Q: The target is a gamma-glutamylcyclotransferase family protein from Bacillaceae, and the binder is a small helical protein.
Target sequence: MHKVFVYGTLRKGGTNEHYLKGASCISNQCWTFGELHDTGFGYPAIKQHPSFKVFGEIYEIDDEQLKLVDELEDYEEGRENNLYDRIKMTVYTNEGEEEVFVYLGRNQLFEKSCLVESGDWLKYLLGE
Starting design, the first template: NNEEALERMAELRERILELRAKQKREGWTDEEFDEFRRLAVEFKQLARAQGTEALKEAMAIFQN

Modelled complex:
Amino acid sequence: MHKVFVYGTLRKGGTNEHYLKGASCISNQCWTFGELHDTGFGYPAIKQHPSFKVFGEIYEIDDEQLKLVDELEDYEEGRENNLYDRIKMTVYTNEGEEEVFVYLGRNQLFEKSCLVESGDWLKYLLGE
Amino acid sequence: NNEEALERMAELRERILELRAKQKREGWTDEEFDEFRRLAVEFKQLARAQGTEALKEAMAIFQN
């Protein structure tokens, strides 16, 4: 089993929530440090940064689901031209800290991006 | 060949958008999700062969 922090389309109510169907939600109110960007292509990416907060959710998923999420996020271990990298990061919840997988955007996703100041992708899509 | 790849991408795009529209209207069955996922993998493979900008654009189909 793996813990994954999701902050965009994979979140509950997002267009890709089906990828996490049946997975346990460990936390629906958590955050990590980083800049949330609108990539300019209609989807989000975290740019690594020691400040700012990105809000999201933690799910516990098996190896099969992790493979599917990797497919969605365009991550393959050892491949040089991934759009996202999967790394372990500290995520903060009401119950403490968790070391979980997070998908970070690679440099090419930030060339024409803009900062989502709230750090909350779903609220951003609603115009909040 | 490149022409065949572009034709295949057009076919995939049409079906992927149809599946996404159905999902937004009434949700997916597990079989529809599996089809969407497999078509998405093939589409991204073809888009990656076209270049990084094509891949970024292809991701929009799956992330919206």
The structures and the binding outcomes are all computed by a prediction model; none is measured in the lab. The first design carries K56I/Q63K, both in the binder's helix 3. Any binding benefit from K56I/Q63K?

A: Yes, a predicted benefit, and this design becomes the template. Lys56 paired with the target's Glu111 and hydrogen-bonded to the backbone of Gln108. Ile56 gives that up and packs on the target's Phe41, Leu83, Gln108 and Leu109, keeping its own backbone hydrogen bond to Tyr43. Gln63 hydrogen-bonded to Thr9 and Asn16; Lys63 instead forms a salt bridge with Glu73 and packs on Tyr43, Leu72 and Tyr84. A plausible reason is that each new side chain suits its surroundings, greasy at 56 and acidic at 63, though the two changes aren't separated.

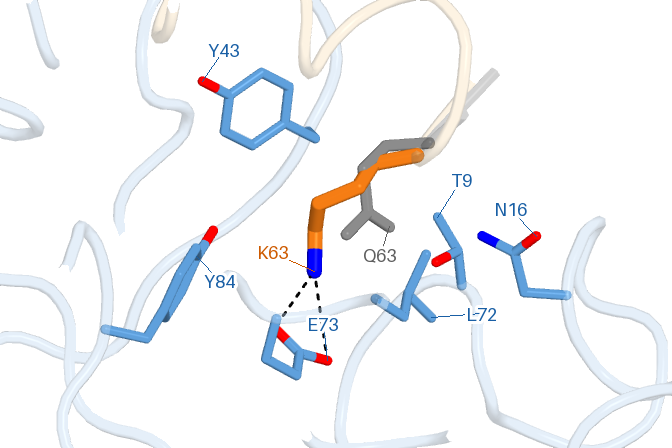
Close-up of Q63K, with the old side chain in gray, the new one in orange and target residues, including Tyr43, Glu73 and Tyr84, in blue. In every panel, a dashed line is a polar contact in that particular model; the discussion ignores those that don't recur across predictions.

Q: Next, M59Y/K63L, again in helix 3. Could you give me your best estimate of whether M59Y/K63L strengthens, weakens or preserves binding to the target?

A: Weakens, by this estimate, so the template stays. Tyr59 still packs on the target's Tyr43, Asp74 and Leu83, and adds Leu72 with a hydrogen bond to its backbone, but it leaves Glu73. Leu63 keeps Lys63's packing on Tyr43, Leu72 and Tyr84 and loses the salt bridge with Glu73. The likely cost is that lost charge pairing, since leucine is neutral, but Tyr59 could share the blame.

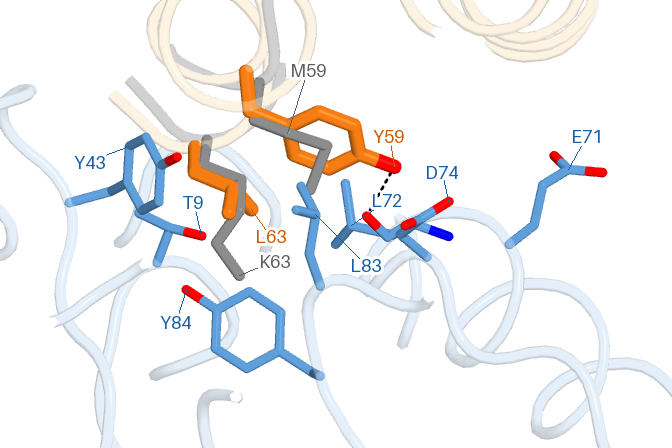
Close-up of M59Y/K63L beside the target's Tyr43, Leu72, Asp74 and Leu83.

Q: What about F33Y/K63E, which pairs a helix 2 position with the end of helix 3? Is F33Y/K63E likely to hurt the interaction with the target?

A: Yes, it likely hurts it, and by a large margin. The template is unchanged. Phe33 packs on the target's His18 and Tyr19; Tyr33 touches only Leu68. Glu63 gains a hydrogen bond to Thr9 but now sits near Glu73, where Lys63 had made a salt bridge. Like charges repel, which probably contributes. The binder's Asp30 also loses its salt bridge with the target's Lys21, so the damage can't be pinned on one mutation.

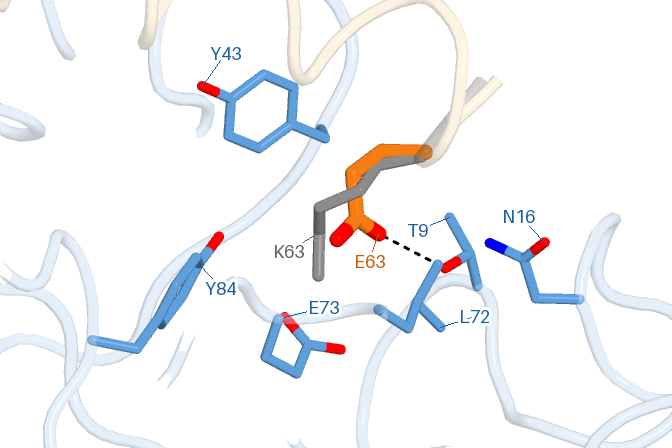
Close-up of K63E near the target's Thr9, Tyr43 and Glu73.

Q: Now F36Y/R48F, both in helix 2. Any binding benefit from F36Y/R48F?

A: No benefit, no harm: the prediction is about level, and the template stays. Residue 36 only grazes the target's Tyr19, as phenylalanine or as tyrosine. Position 48 changes far more. Arg48 has a salt bridge with Asp74 and hydrogen bonds to Asn81, yet lies close to the like-charged Arg79. Phe48 simply packs on Asn81. Perhaps losing the pairing is offset by losing the repulsion.

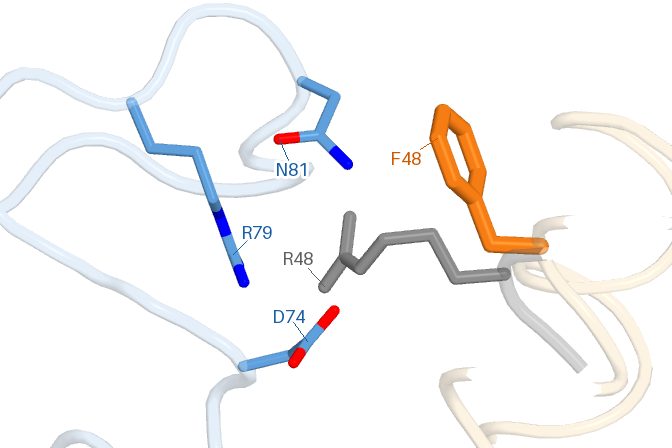
Close-up of R48F with the target's Asp74, Arg79 and Asn81.

Q: The following design is F33Y/I56A, in helices 2 and 3. Does F33Y/I56A strengthen, weaken or preserve binding, by your best estimate?

A: It weakens binding, by this estimate, and severely. The template is kept. Tyr33 again drops the target's His18 and Tyr19 for Leu68. Ala56 still packs on Phe41 and Leu83 and keeps the backbone hydrogen bond to Tyr43, but it no longer reaches Gln108 or Leu109. Both mutations cost packing, and alanine's small size is the likely reason at 56. How the loss divides between them is unknown.

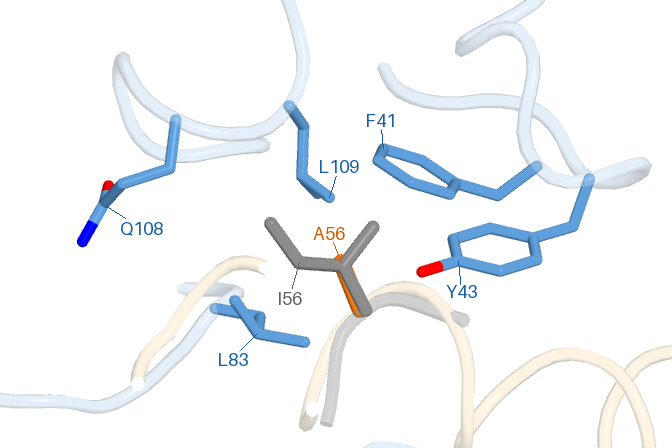
Close-up of I56A with the target's Phe41, Leu83, Gln108 and Leu109.

Q: Consider R48I/A60L, one in helix 2 and one in helix 3. Could you let me know whether R48I/A60L is likely to hurt the interaction with the target?

A: Yes, it likely hurts it, and badly, so the template stands. Ile48 has no steady contact with the target, whereas Arg48 reached Asp74 and Asn81. Ala60 packs on Phe41 and Tyr43; Leu60, though larger, only grazes them and Gly42.

Q: Is losing Arg48 the whole story?

A: Probably not, because R48F, made alongside F36Y, came out level. Leucine may be too bulky for the space at 60, though no design tests it alone.

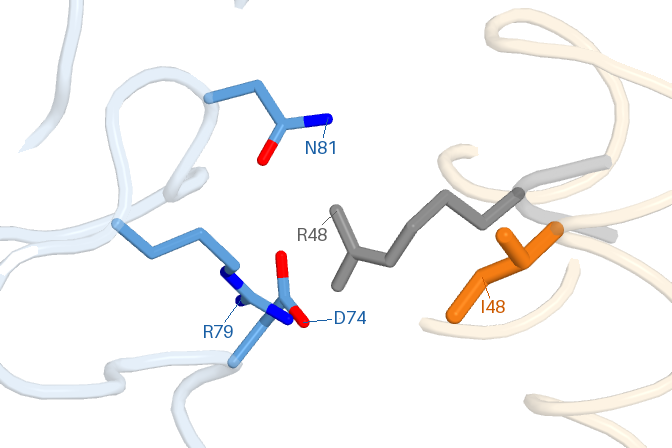
Close-up of R48I with the target's Asp74, Arg79 and Asn81.

Q: Next is D30E/N64R: a helix 2 position and the binder's last residue, in a loop. Any binding benefit from D30E/N64R?

A: Yes, a predicted benefit, and this design becomes the new template. Glu30 keeps the salt bridge that Asp30 made with the target's Lys21. Asn64 barely met the target, while Arg64 packs on Gly42, hydrogen-bonds through its side chain to the backbone of Phe41, and makes a backbone hydrogen bond to Thr15. The longer, polar side chain probably helps by reaching Phe41's backbone, but D30E came with it and may contribute.

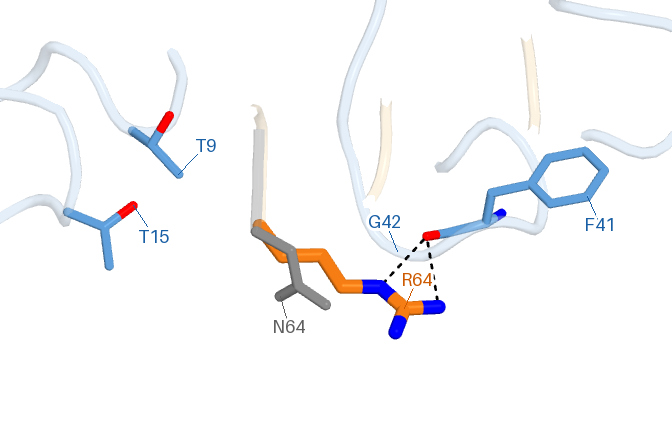
Close-up of N64R with the target's Thr15, Phe41 and Gly42.

Q: On that template, take R48V/A60M. What is your best estimate: stronger, weaker or preserved binding?

A: Weaker, by this estimate, and the template remains. Val48 only brushes the target's Asn81, so Arg48's salt bridge with Asp74 is gone. Met60 packs on Tyr43 as Ala60 did, and adds Phe41. Elsewhere, Phe33 loses Leu68, Arg37 loses its packing on Glu71, and Thr52 loses Gln108. The extra bulk at 60 may disturb how the helices sit, but R48V is an equally open suspect.

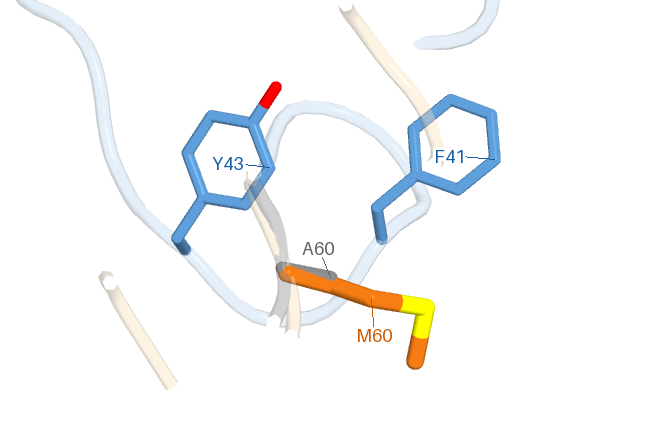
Close-up of A60M with the target's Phe41 and Tyr43.

Q: V41R/T52E places charge in helix 2 and helix 3. Is V41R/T52E likely to hurt the interaction with the target?

A: No, the interaction probably stays the same, and so does the template. Val41 packs on the target's Glu71; Arg41 makes a salt bridge with it. Thr52 packs on Gln108; Glu52 does too and adds a hydrogen bond. The new contacts look sensible, yet they bring no predicted gain. Perhaps these positions matter little, or one change offsets the other.

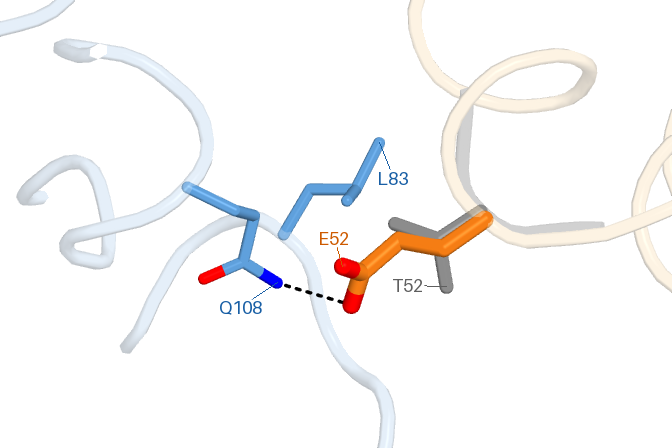
Close-up of T52E with the target's Leu83 and Gln108.

Q: And M59L/R64K, in helix 3 and the end loop: any binding benefit?

A: None, and no harm either: the prediction is about even, and the template holds. Leu59 packs on the target's Tyr43 and Leu83, where Met59 touched Tyr43, Glu73 and Asp74. Lys64 keeps the packing on Gly42 and the backbone hydrogen bond to Thr15, but loses Arg64's side-chain hydrogen bond to the backbone of Phe41. Both replacements resemble the originals, greasy for greasy and positive for positive, which probably explains the small effect.

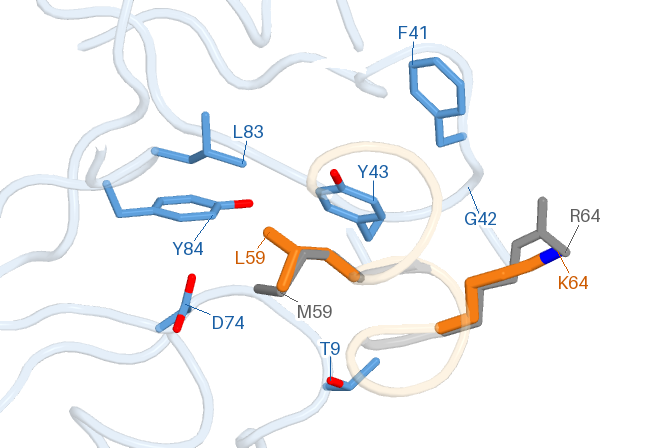
Close-up of M59L/R64K with the target's Phe41, Gly42, Tyr43 and Leu83.

Q: E53D/R64Y also changes helix 3 and the end loop. Does E53D/R64Y strengthen, weaken or preserve binding?

A: It weakens it, by this estimate, and the template is retained. Glu53 has a salt bridge with the target's Lys112. The shorter Asp53 loses it and lies near Glu111, a like charge. Tyr64 keeps only the backbone hydrogen bond to Thr15, giving up Arg64's contacts with Phe41 and Gly42. Either loss could matter, and the design doesn't separate them.

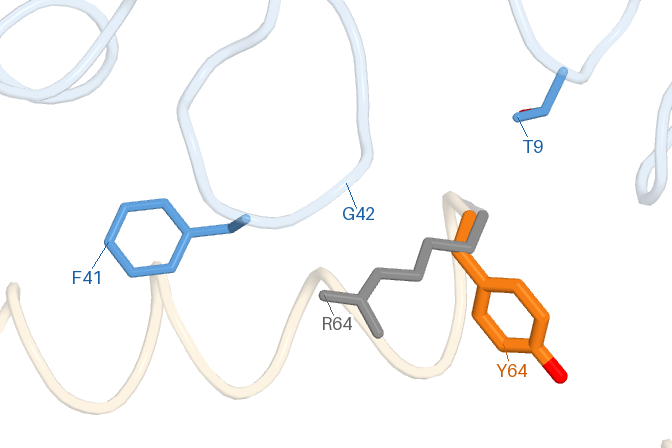
Close-up of R64Y with the target's Phe41 and Gly42.

Q: R37K/K63E changes a charged residue in helix 2 and another in helix 3. Is it likely to hurt the interaction?

A: Yes, it likely hurts it, by a wide margin. The template stays put. Arg37 packs on the target's Tyr19, Leu68 and Glu71 and forms a salt bridge with Glu71. Lys37 keeps only Tyr19 and Leu68, although the binder's Lys44 takes up a salt bridge with Glu71. Glu63 trades the pairing with Glu73 for a nearby like charge, as in the earlier K63E design. That repulsion is a likely factor, with R37K possibly adding to it.

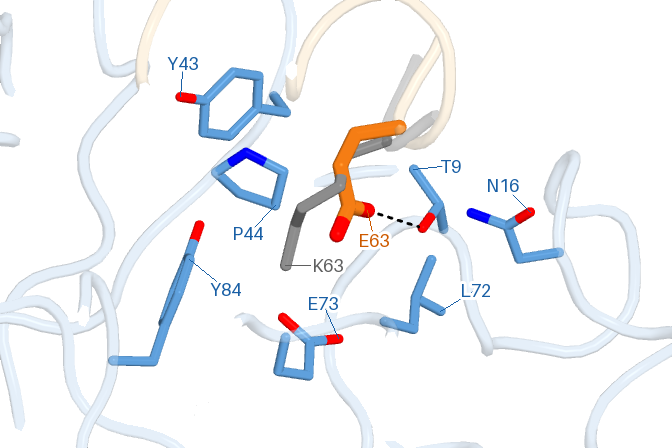
Close-up of K63E with the target's Thr9, Tyr43, Glu73 and Tyr84.

Q: F43Y/I61L lies in helices 2 and 3. Any binding benefit from F43Y/I61L?

A: Yes, a predicted benefit, so this becomes the template. The contacts don't explain it: neither residue has a steady contact with the target, before or after. The effect may run through the binder's own packing, but that is only a guess.

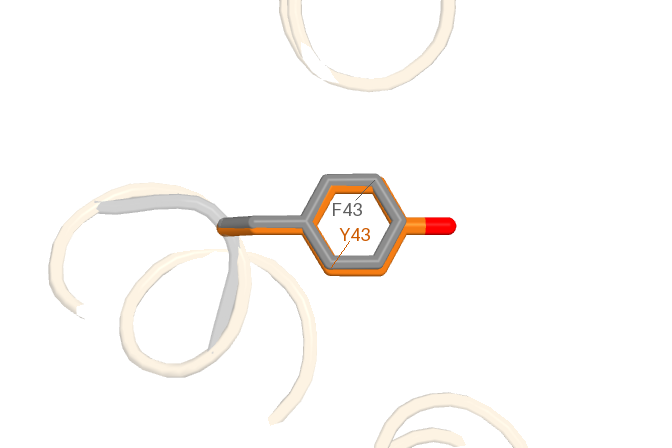
Close-up of F43Y, with no target residue close enough to be drawn.

Q: On the new template, E30Q/R37H alters two charged helix 2 residues. Stronger, weaker or preserved?

A: Preserved, by this estimate, with the template unchanged. Glu30 has a salt bridge with the target's Lys21 and a hydrogen bond to His18; Gln30 barely touches His18. His37 loses Arg37's salt bridge with Glu71 but hydrogen-bonds to Glu71 and Tyr19, and still packs on Tyr19 and Leu68. Those polar contacts may make up for the lost charge pairing.

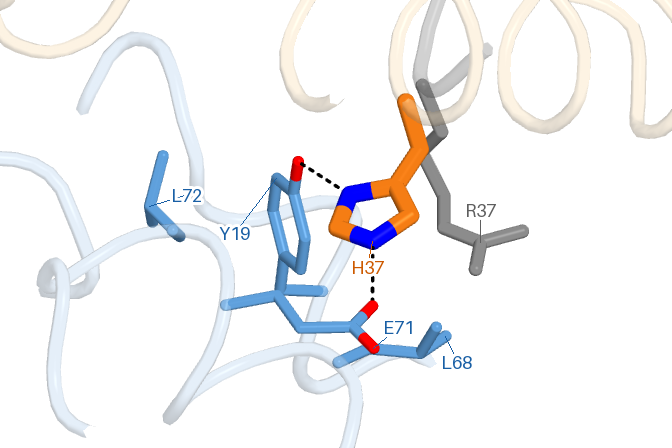
Close-up of R37H with the target's Tyr19, Leu68 and Glu71.

Q: F33I/M59H changes two greasy residues, in helices 2 and 3. Is F33I/M59H likely to hurt the interaction with the target?

A: Yes, it likely hurts it, and the template stays. Ile33 still packs on the target's His18 but loses Tyr19. His59 keeps Tyr43, Asp74 and Leu83 but loses Glu73. The binder's Arg37 also shifts from Glu71 to His18. Reduced greasy contact is a reasonable explanation, shared between the two positions.

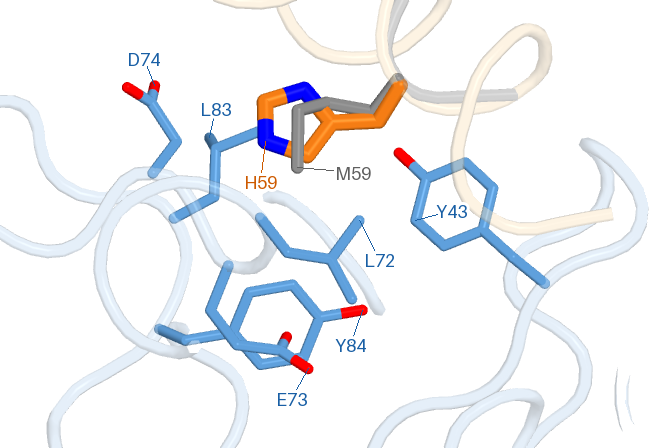
Close-up of M59H with the target's Tyr43, Glu73, Asp74 and Leu83.

Q: T52Y/E57I makes two helix 3 positions greasier. Any binding benefit?

A: No benefit, no harm, as predicted, and the template is kept. Tyr52 moves from the target's Gln108 to Asn81 and Leu83. Ile57 packs on Phe41, just as Glu57 does. Arg64 loses its hydrogen bond to Phe41's backbone, which may cancel any gain from the new packing.

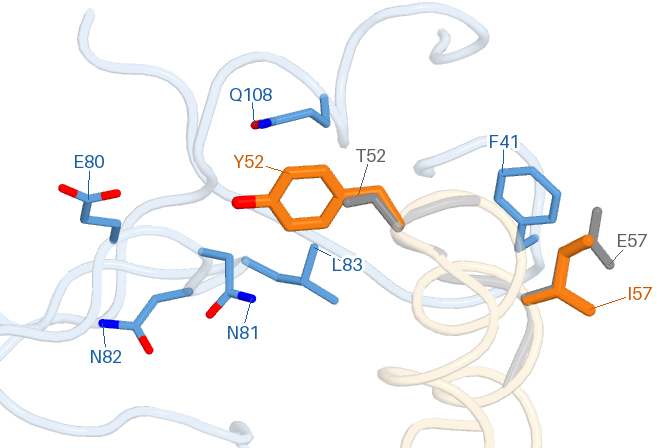
Close-up of T52Y/E57I with the target's Phe41, Asn81, Leu83 and Gln108.

Q: Finally, R37K/K63R swaps one positive residue for another in helix 2 and in helix 3. What is your best estimate for binding?

A: Much weaker, by this estimate, so the template stands. Arg63 keeps the salt bridge with the target's Glu73 and adds hydrogen bonds to Tyr84 and the backbone of Pro44. Lys37, though, loses all contact with Glu71. That makes R37K the likelier culprit, without proving it.

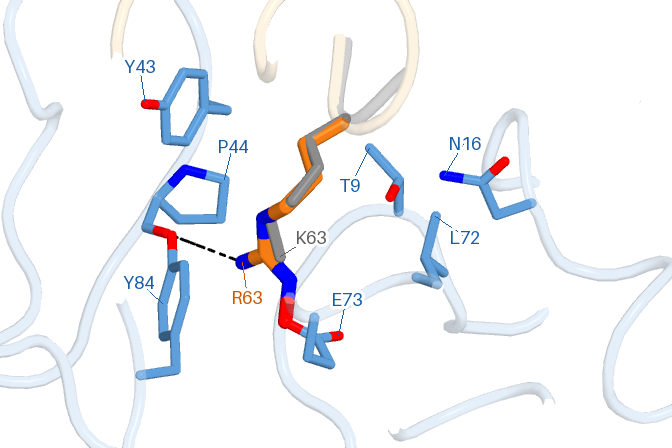
Close-up of K63R with the target's Tyr43, Pro44, Glu73 and Tyr84.

Q: Which design is best overall?

A: The F43Y/I61L design, which also carries K56I/Q63K and D30E/N64R. It is predicted to be far better than the start.
Final design: NNEEALERMAELRERILELRAKQKREGWTEEEFDEFRRLAVEYKQLARAQGTEALIEAMALFKR

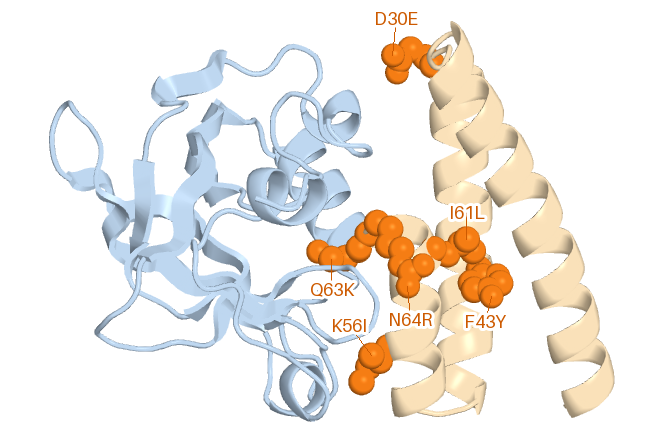
The whole final complex, target in pale blue and binder in pale orange, with side chains that differ from the start as orange spheres.

Q: So what does this target want from a binder?

A: The predictions favor a greasy side chain at 56, filling the area around the target's Phe41, Leu83 and Leu109, and phenylalanine at 33 against His18 and Tyr19. At 59, methionine or leucine serves; tyrosine and histidine appear only in weaker designs. They also favor lysine at 63 facing Glu73, and advise against glutamate there. Position 37 seems to need a side chain that keeps hold of Glu71, as arginine and histidine do and lysine doesn't. At 64, arginine or lysine looks suitable, and keeping Glu53 near Lys112 seems prudent. Position 60 is best left small, though both larger residues were tried only alongside changes at 48. Positions 41, 52 and 57 appear tolerant. Most mutations came in pairs, so these are leanings, not isolated effects.